# Shaping a Minibinder for a Paenibacillus Histone Acetyltransferase

The target is a histone acetyltransferase from Paenibacillus, or possibly one domain of it.

Target sequence: MKERNVREIRVTDYHDIYLLNQDFNPNLYLFSEEKVKEKIEIITKKTKDMIFVCEENNEVIGYIHGSPYELLFSESLVNVLGFVVKERYRNQGVGSMLIERLEQWGKSHGFSGIKLLSHPSRIHAHRFYEQRGYMFTKDQKNFIKKFK

The site spans two stretches of loop and helix, one largely polar and the other rich in hydrophobic and aromatic side chains. The binder is a helical protein of 93 residues.

Starting binder: SLSDEEVLAVLKKLEGMSVEEIAAFVRELLEQNGGDEKAVVAYFKRVGGDPEQYKAVDAELTRLEKKKLKEGSLTPEEQAAYDNLFIMWAASQ

Here is the predicted structure of the unmutated complex.
């Protein structure tokens, strides 16, 4: 459909990204608009990461964020760091458009595959990924230490 | 493949179906397609549908998943409904 388009993120998307992040998790403290803008600038100018957005009628309705994942002992992968679709646009093919675009980007840039994490409660999403050729590998505990 | 007129007729048929009726509809499509899930996914991608109806399907998948986790299993009827609803849900992704 010509109304929806997947493209690379632009710094000027920061307001829509801010709103998307609030829609995705309205009960958590999230970055201000200005902090989101700063993060887009950092990611796009200082990393090799790729962020694709899905746009409809000049509104960003979803995004996927992929980052090069290099290990000393395995092939290069694209690591999915964020994958968000605005609630009212879910279940309309937007998610597939975004992940397929990232897969195409990864393949064309010499990566061997995609790595993603999904919350253990998202059981039918896990089945969907498996049917698309993703292989479950392992569960991991996530630990964070904040520096004072 | 389905004409535009056939798609509209299918959409009208789906209108107002409960999640139980949808599961039965998908079961019949699978039988008609020799059990080919990919053909049925393609069917729903061609037909489209009401996003609110897909939200109801997603919610029912979640409900059954939580039930299985809490109770250890689903009945054969519930497992079949789950598998069929997943096919339609997957087409919307």
């Amino acid at each position: 459909m010509k109304e929806r388009n997947v493209r690379e993120i632009r710094v000027t998307d920061y307001h829509d990204i801010y709103l998307l992040n609030q829609d995705f998790n309205p009960n958590l403290y999230l970055f201000s608009e200005e902090k989101v803008k700063e993060k887009i600038e950092i990611i796009t100018k200082k990393t090799k990461d790729m962020i694709f957005v899905c746009e409809e009628n000049n509104e960003v309705i979803g995004y996927i964020h992929g980052s090069p994942y290099e290990l000393l002992f395995s092939e290069s992968l694209v690591n999915v760091l964020g994958f968000v679709v605005k609630e009212r646009y879910r279940n309309q093919g937007v998610g597939s458009m975004l992940i397929e675009r990232l897969e195409q980007w990864g393949k064309s840039h010499g990566f061997s595959g995609i790595k993603l994490l999904s919350h253990p409660s998202r059981i039918h999403a896990h089945r969907f990924y498996e049917q698309r050729g993703y292989m479950f590998t392992k569960d991991q505990k996530n630990f964070i230490k904040k520096f004072k | 493949s389905l004409s535009d007129e056939e798609v509209l007729a299918v959409l009208k048929k789906l209108e107002g179906m409960s999640v139980e009726e949808i599961a039965a509809f998908v079961r019949e499509l699978l039988e008609q397609n020799g059990g080919d899930e990919k053909a049925v996914v393609a069917y729903f991608k061609r037909v489209g549908g009401d996003p609110e109806q897909y939200k109801a399907v997603d919610a029912e998948l979640t409900r059954l998943e939580k039930k299985k986790l809490k109770e250890g299993s689903l009945t054969p009827e519930e497992q079949a409904a789950y598998d069929n609803l997943f096919i339609m849900w997957a087409a919307s992704q």

On the target, these stretches run from E87 to S96 and from P120 to Q131. The binder meets them with its fourth and fifth helices and its final residue. All structures and binding effects here are computed, and none is measured experimentally. Each design is compared with the reference, the best design so far.

## The surface from target N91 to Q131

The first design makes the swap Y82A in helix 5, where the tyrosine grazes target I123, H124 and R127. It scores below the starting binder and is dropped. No reliable binding pose emerges, suggesting that the ring supports the interface or the binder's fold more than its light contacts imply.

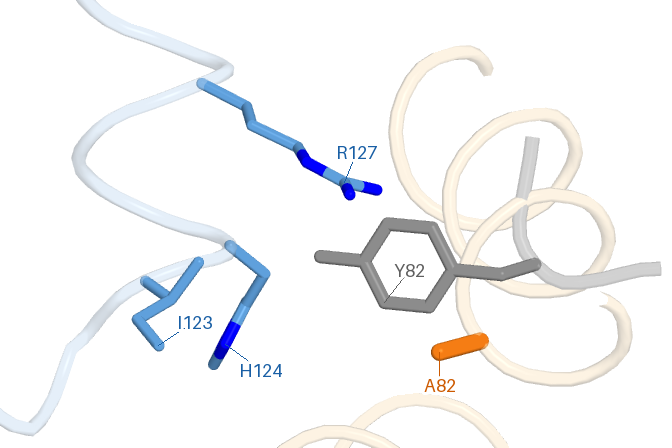
The Y82A swap, with the old side chain in gray, the new one in orange, and target I123, H124 and R127 in blue. Dashes in these pictures mark polar contacts in a single prediction; some don't hold up in repeat predictions, and the text doesn't count them.

The next design pairs Y54N and L69I in helix 4. Y54 rests against target N91, while L69 has no lasting target contact. The pair is favored by the calculation and becomes the reference. N54 still packs against N91 and adds a hydrogen bond to its backbone, and I69 brushes target I123, although binder A90 loses its packing with target F128. Either swap could account for the gain.

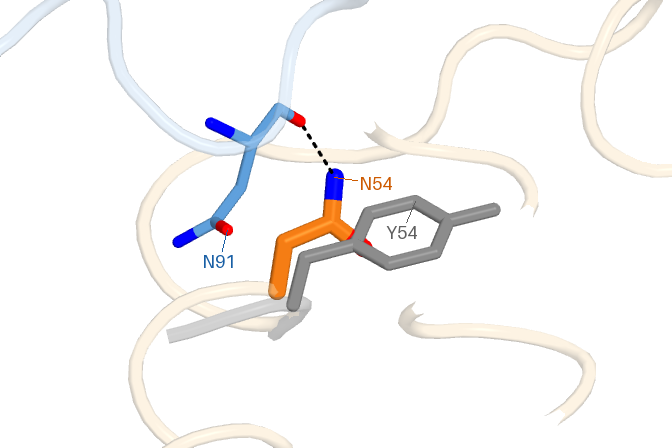
Y54N beside target N91.

E65Q and Y82L come next. In helix 4, E65 lies against target I123 and H124 and hydrogen-bonds to the histidine's backbone and side chain, while Y82 skims the same patch. This design is predicted to bind far more weakly. It cannot be placed with confidence, perhaps because it lacks the negative charge, the aromatic ring or both.

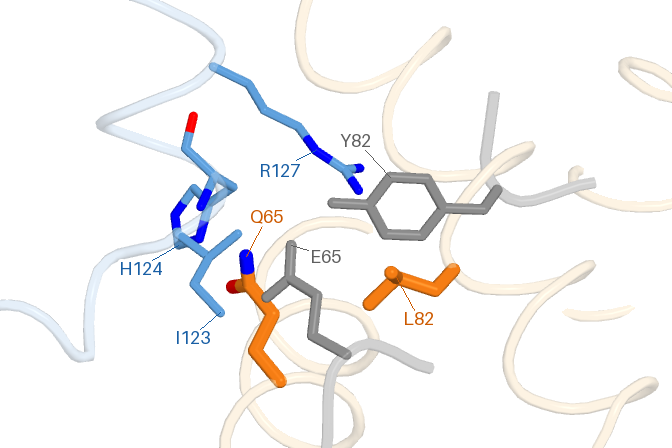
E65Q and Y82L with target I123, H124 and R127.

F86Y adds a hydroxyl to a helix 5 ring nestled among target H124, R127, F128 and Q131. The design scores about level with the reference and is not adopted. Tyrosine retains the packing and hydrogen-bonds to Q131 and the F128 backbone. Those bonds may only repay the cost of removing water from the hydroxyl.

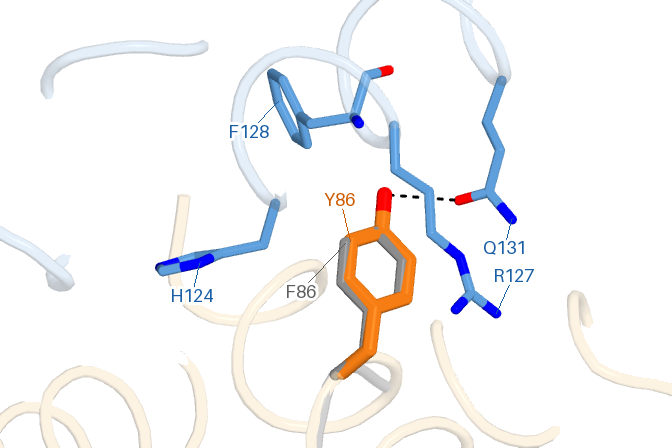
F86Y among target H124, R127, F128 and Q131.

## Charged and polar contacts along the binder's helices

Another design combines D58V, E65D, D83R and F86H. Binder D58 and E65 hydrogen-bond to target H124, D83 forms a salt bridge with target R127, and F86 covers the adjoining surface. The combination is strongly disfavored by the calculation, and its pose is uncertain. Repulsion between binder R83 and target R127 is plausible, but no single swap can be blamed.

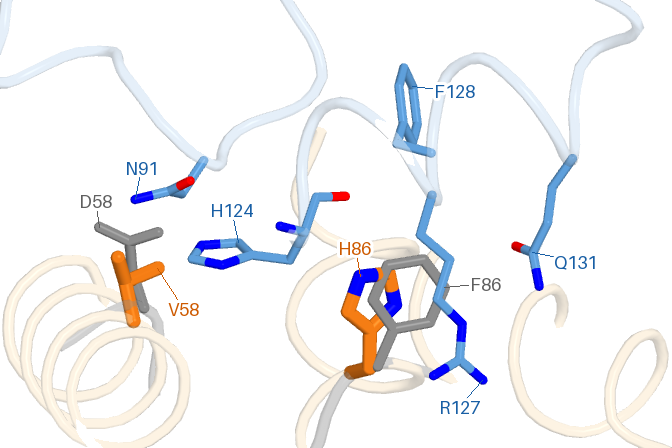
F86H and D58V laid onto the earlier pose, with target N91, H124, R127, F128 and Q131.

K45I, K55T, E65R and S92E are then made together. K45, in helix 3, has no steady target partner. In helix 4, K55 forms a salt bridge with target E87, and E65 holds target H124. S92, in helix 5, touches target N91 and bonds backbone to backbone with target Q92 and G93. The design scores far below the reference. No dependable pose remains; charge reversal at position 65 is one possible cause among several.

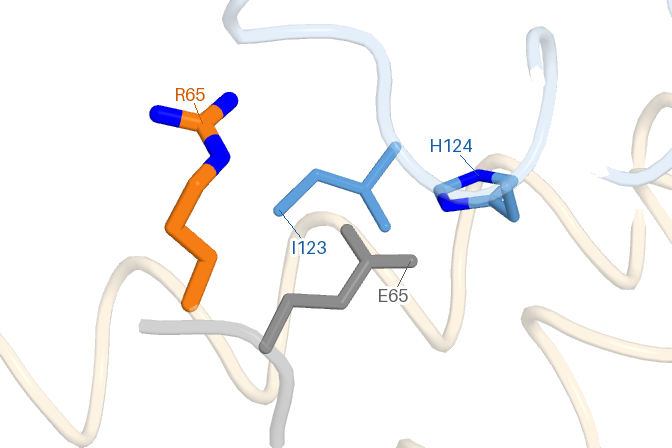
E65R laid onto the earlier pose, with target I123 and H124.

## The binder's last helix and tail

The swaps Y82H and W89S both fall in helix 5. Y82 touches the target only lightly, whereas W89 hydrogen-bonds to target N91 and packs against target H124 and F128. The design underperforms in silico. H82 makes no stable contact, S89 bonds to target Q131, and the binder shifts: its D58, L61 and T62 engage target R127, while the salt bridge to target E87 and some contacts with H124 disappear. The bulky tryptophan probably helps set the binder's position, though its effect is not isolated.

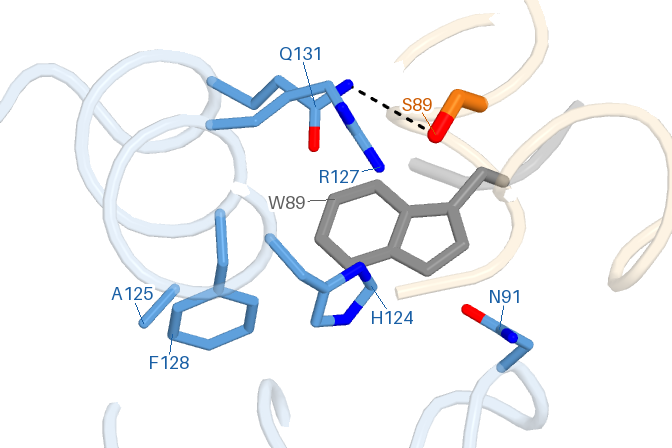
W89S with target N91, H124, R127, F128 and Q131.

Q93R alters the binder's last residue, which hydrogen-bonds to target N91, leans on target F128, and uses its backbone to bond with target G95 and S96. Predicted binding is weaker, so glutamine stays. Arginine keeps the backbone pairing and F128 packing, and binder A90 regains contact with F128, but the bonds to the N91 and S96 side chains vanish. The shorter, neutral amide seems better suited to this polar niche.

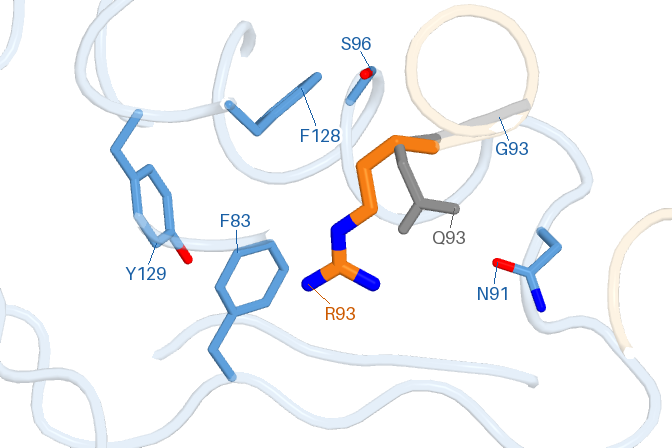
Q93R with target N91, G93, S96 and F128.

## The turn at target I123 and H124

E65D, now made alone, shortens the acid that contacts target I123 and H124 by one methylene group. It outperforms the reference in silico by a wide margin and is carried forward. D65 preserves the glutamate's contacts and adds a hydrogen bond to the I123 backbone. Binder K68 now packs against I123, and binder I69 against target S121 and I123.

Backbone NH groups at the start of a helix are natural partners for a carboxylate, and the shorter acid probably caps this target helix while letting its neighbors come closer. The earlier combination containing E65D thus concealed a useful swap.

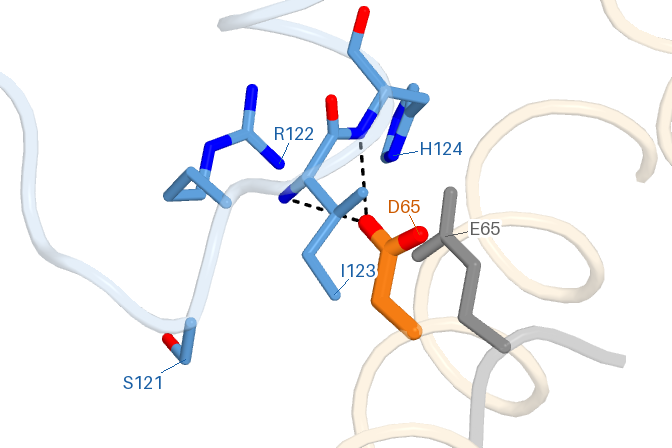
E65D beside target S121, R122, I123 and H124.

## The flanks at target E87, N91 and Q131

The following design carries V40A and V41Q in helix 3, with K55Q and K70R in helix 4. Of the old residues, only K55 steadily engages the target, through its salt bridge to E87. The design is predicted to bind more tightly, and all four swaps enter the reference. Q41 hydrogen-bonds to target Q131, and Q55 to the E87 backbone, while A40 and R70 have no regular target partners. The glutamines offer a possible explanation, but the credit cannot be divided.

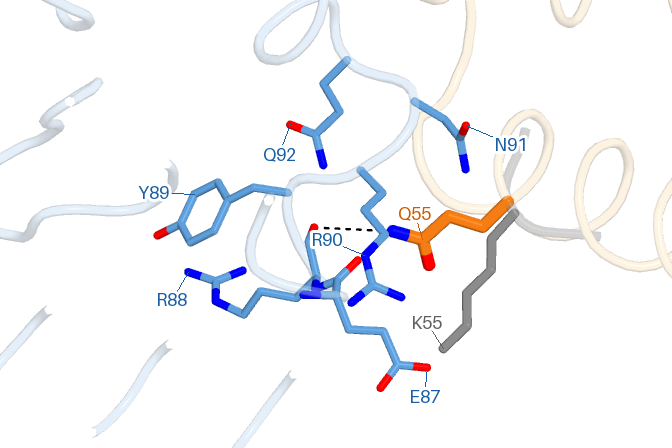
K55Q beside the target segment from E87 to Q92.

A90R enlarges a helix 5 residue that just reaches target F128 and Q131. The calculation disfavors it. The arginine packs against F128 and bonds to Q131, but binder Q41 loses its bond to Q131 and binder F86 its packing with F128. The long side chain appears to compete with its own neighbors.

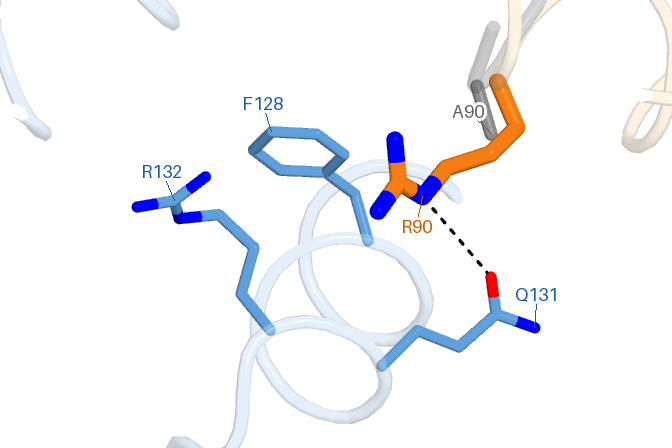
A90R with target F128, Q131 and R132.

N54L replaces an amide that by now only grazes target N91. Predicted binding is essentially unchanged, and N54 is retained. Leucine makes similarly faint contact, while binder D58 stops packing against N91. A polar group seems dispensable at position 54 in this setting.

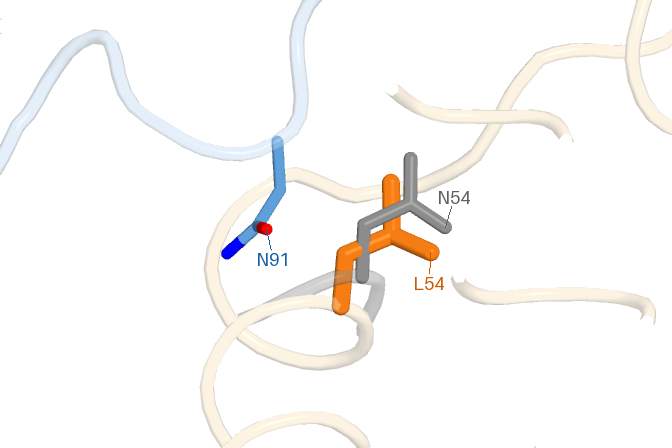
N54L next to target N91.

Q55R puts a positive charge where glutamine bonds to the backbone of target E87. The calculation shows no clear preference, leaving the reference in place. R55 merely brushes target R88 and N91; binder N54 regains a bond to the N91 backbone as binder D58 loses its packing there. These changes may offset one another.

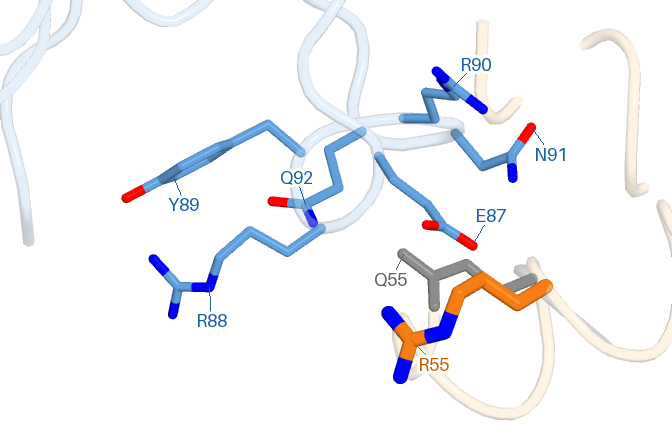
Q55R beside the target segment from E87 to Q92.

Q41V and F86Y are tried together. Q41 bonds to target Q131, and F86 sits against target H124, R127, F128 and Q131. The design scores on a par with the reference, and neither swap is kept. V41 loses touch with the target, while Y86 again bonds to Q131 and the F128 backbone. Binder A90 gains packing with F128, and binder Q93 loses its backbone pairing with target S96. The Q41 bond may be minor, or the tyrosine may compensate for it.

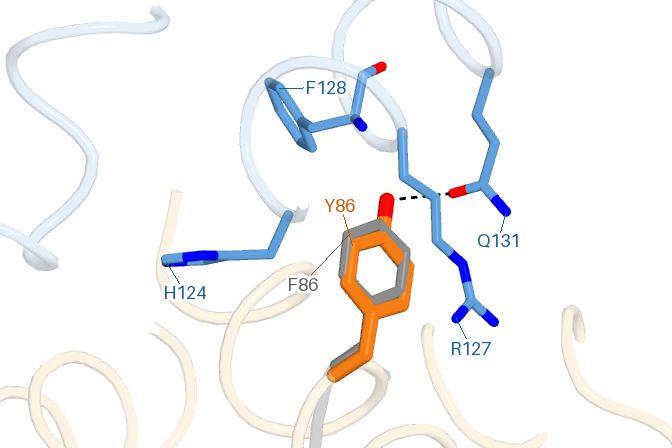
F86Y with target H124, R127, F128 and Q131.

## Across the site, from target E87 to Q131

Q41R, Q55Y, D65T and Y82L each replace a hydrogen-bonding residue. On the target, their respective partners are Q131, the E87 backbone, the I123–H124 turn and the H124 backbone. The set is computed to be highly unfavorable and is discarded. Without a trustworthy pose the cause is unclear, though it echoes the earlier design that removed both the acid at 65 and the tyrosine at 82.

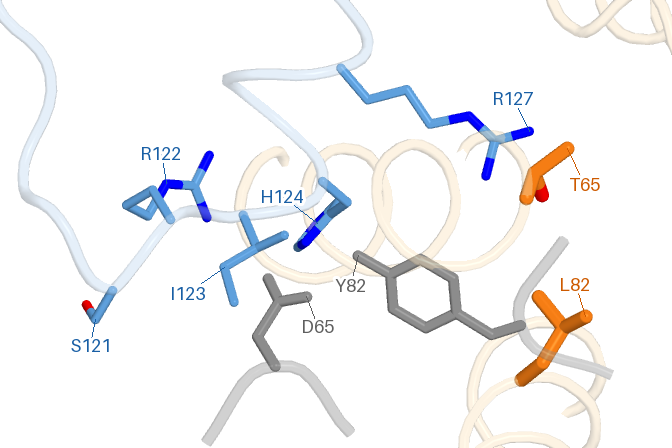
D65T and Y82L laid onto the earlier pose, with target S121, R122, I123, H124 and R127.

## The whole interface

The best design carries V40A, V41Q, Y54N, K55Q, E65D, L69I and K70R. It scores far above the starting binder, and its interface is predicted with confidence.

Final binder: SLSDEEVLAVLKKLEGMSVEEIAAFVRELLEQNGGDEKAAQAYFKRVGGDPEQNQAVDAELTRLDKKKIREGSLTPEEQAAYDNLFIMWAASQ

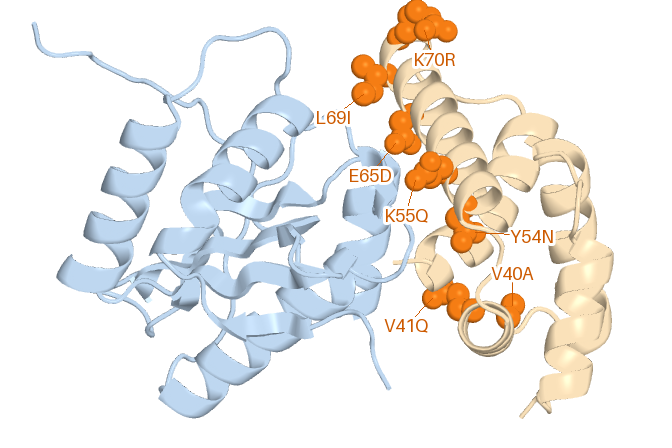
The final complex, with the target in pale blue, the binder in pale orange, and side chains that differ from the start as orange spheres.

Above all, the predictions favor a short acid at binder position 65, facing the backbone of target I123 and H124, with binder K68 and I69 packing alongside. In helix 5 they favor tyrosine at 82, phenylalanine or tyrosine at 86, probably tryptophan at 89, and alanine over arginine at 90, followed by glutamine at the chain's end. Binder E37 and D83 pair with target R127, and binder D58 bonds to target H124, although none is tested alone. Binder positions 54 and 55, and perhaps 41, are more tolerant.

The calculations argue against stripping the ring from position 82 and against arginine at 90 or 93. Removing the acid at 65 also looks risky, since every combination that does so is predicted to bind far more weakly.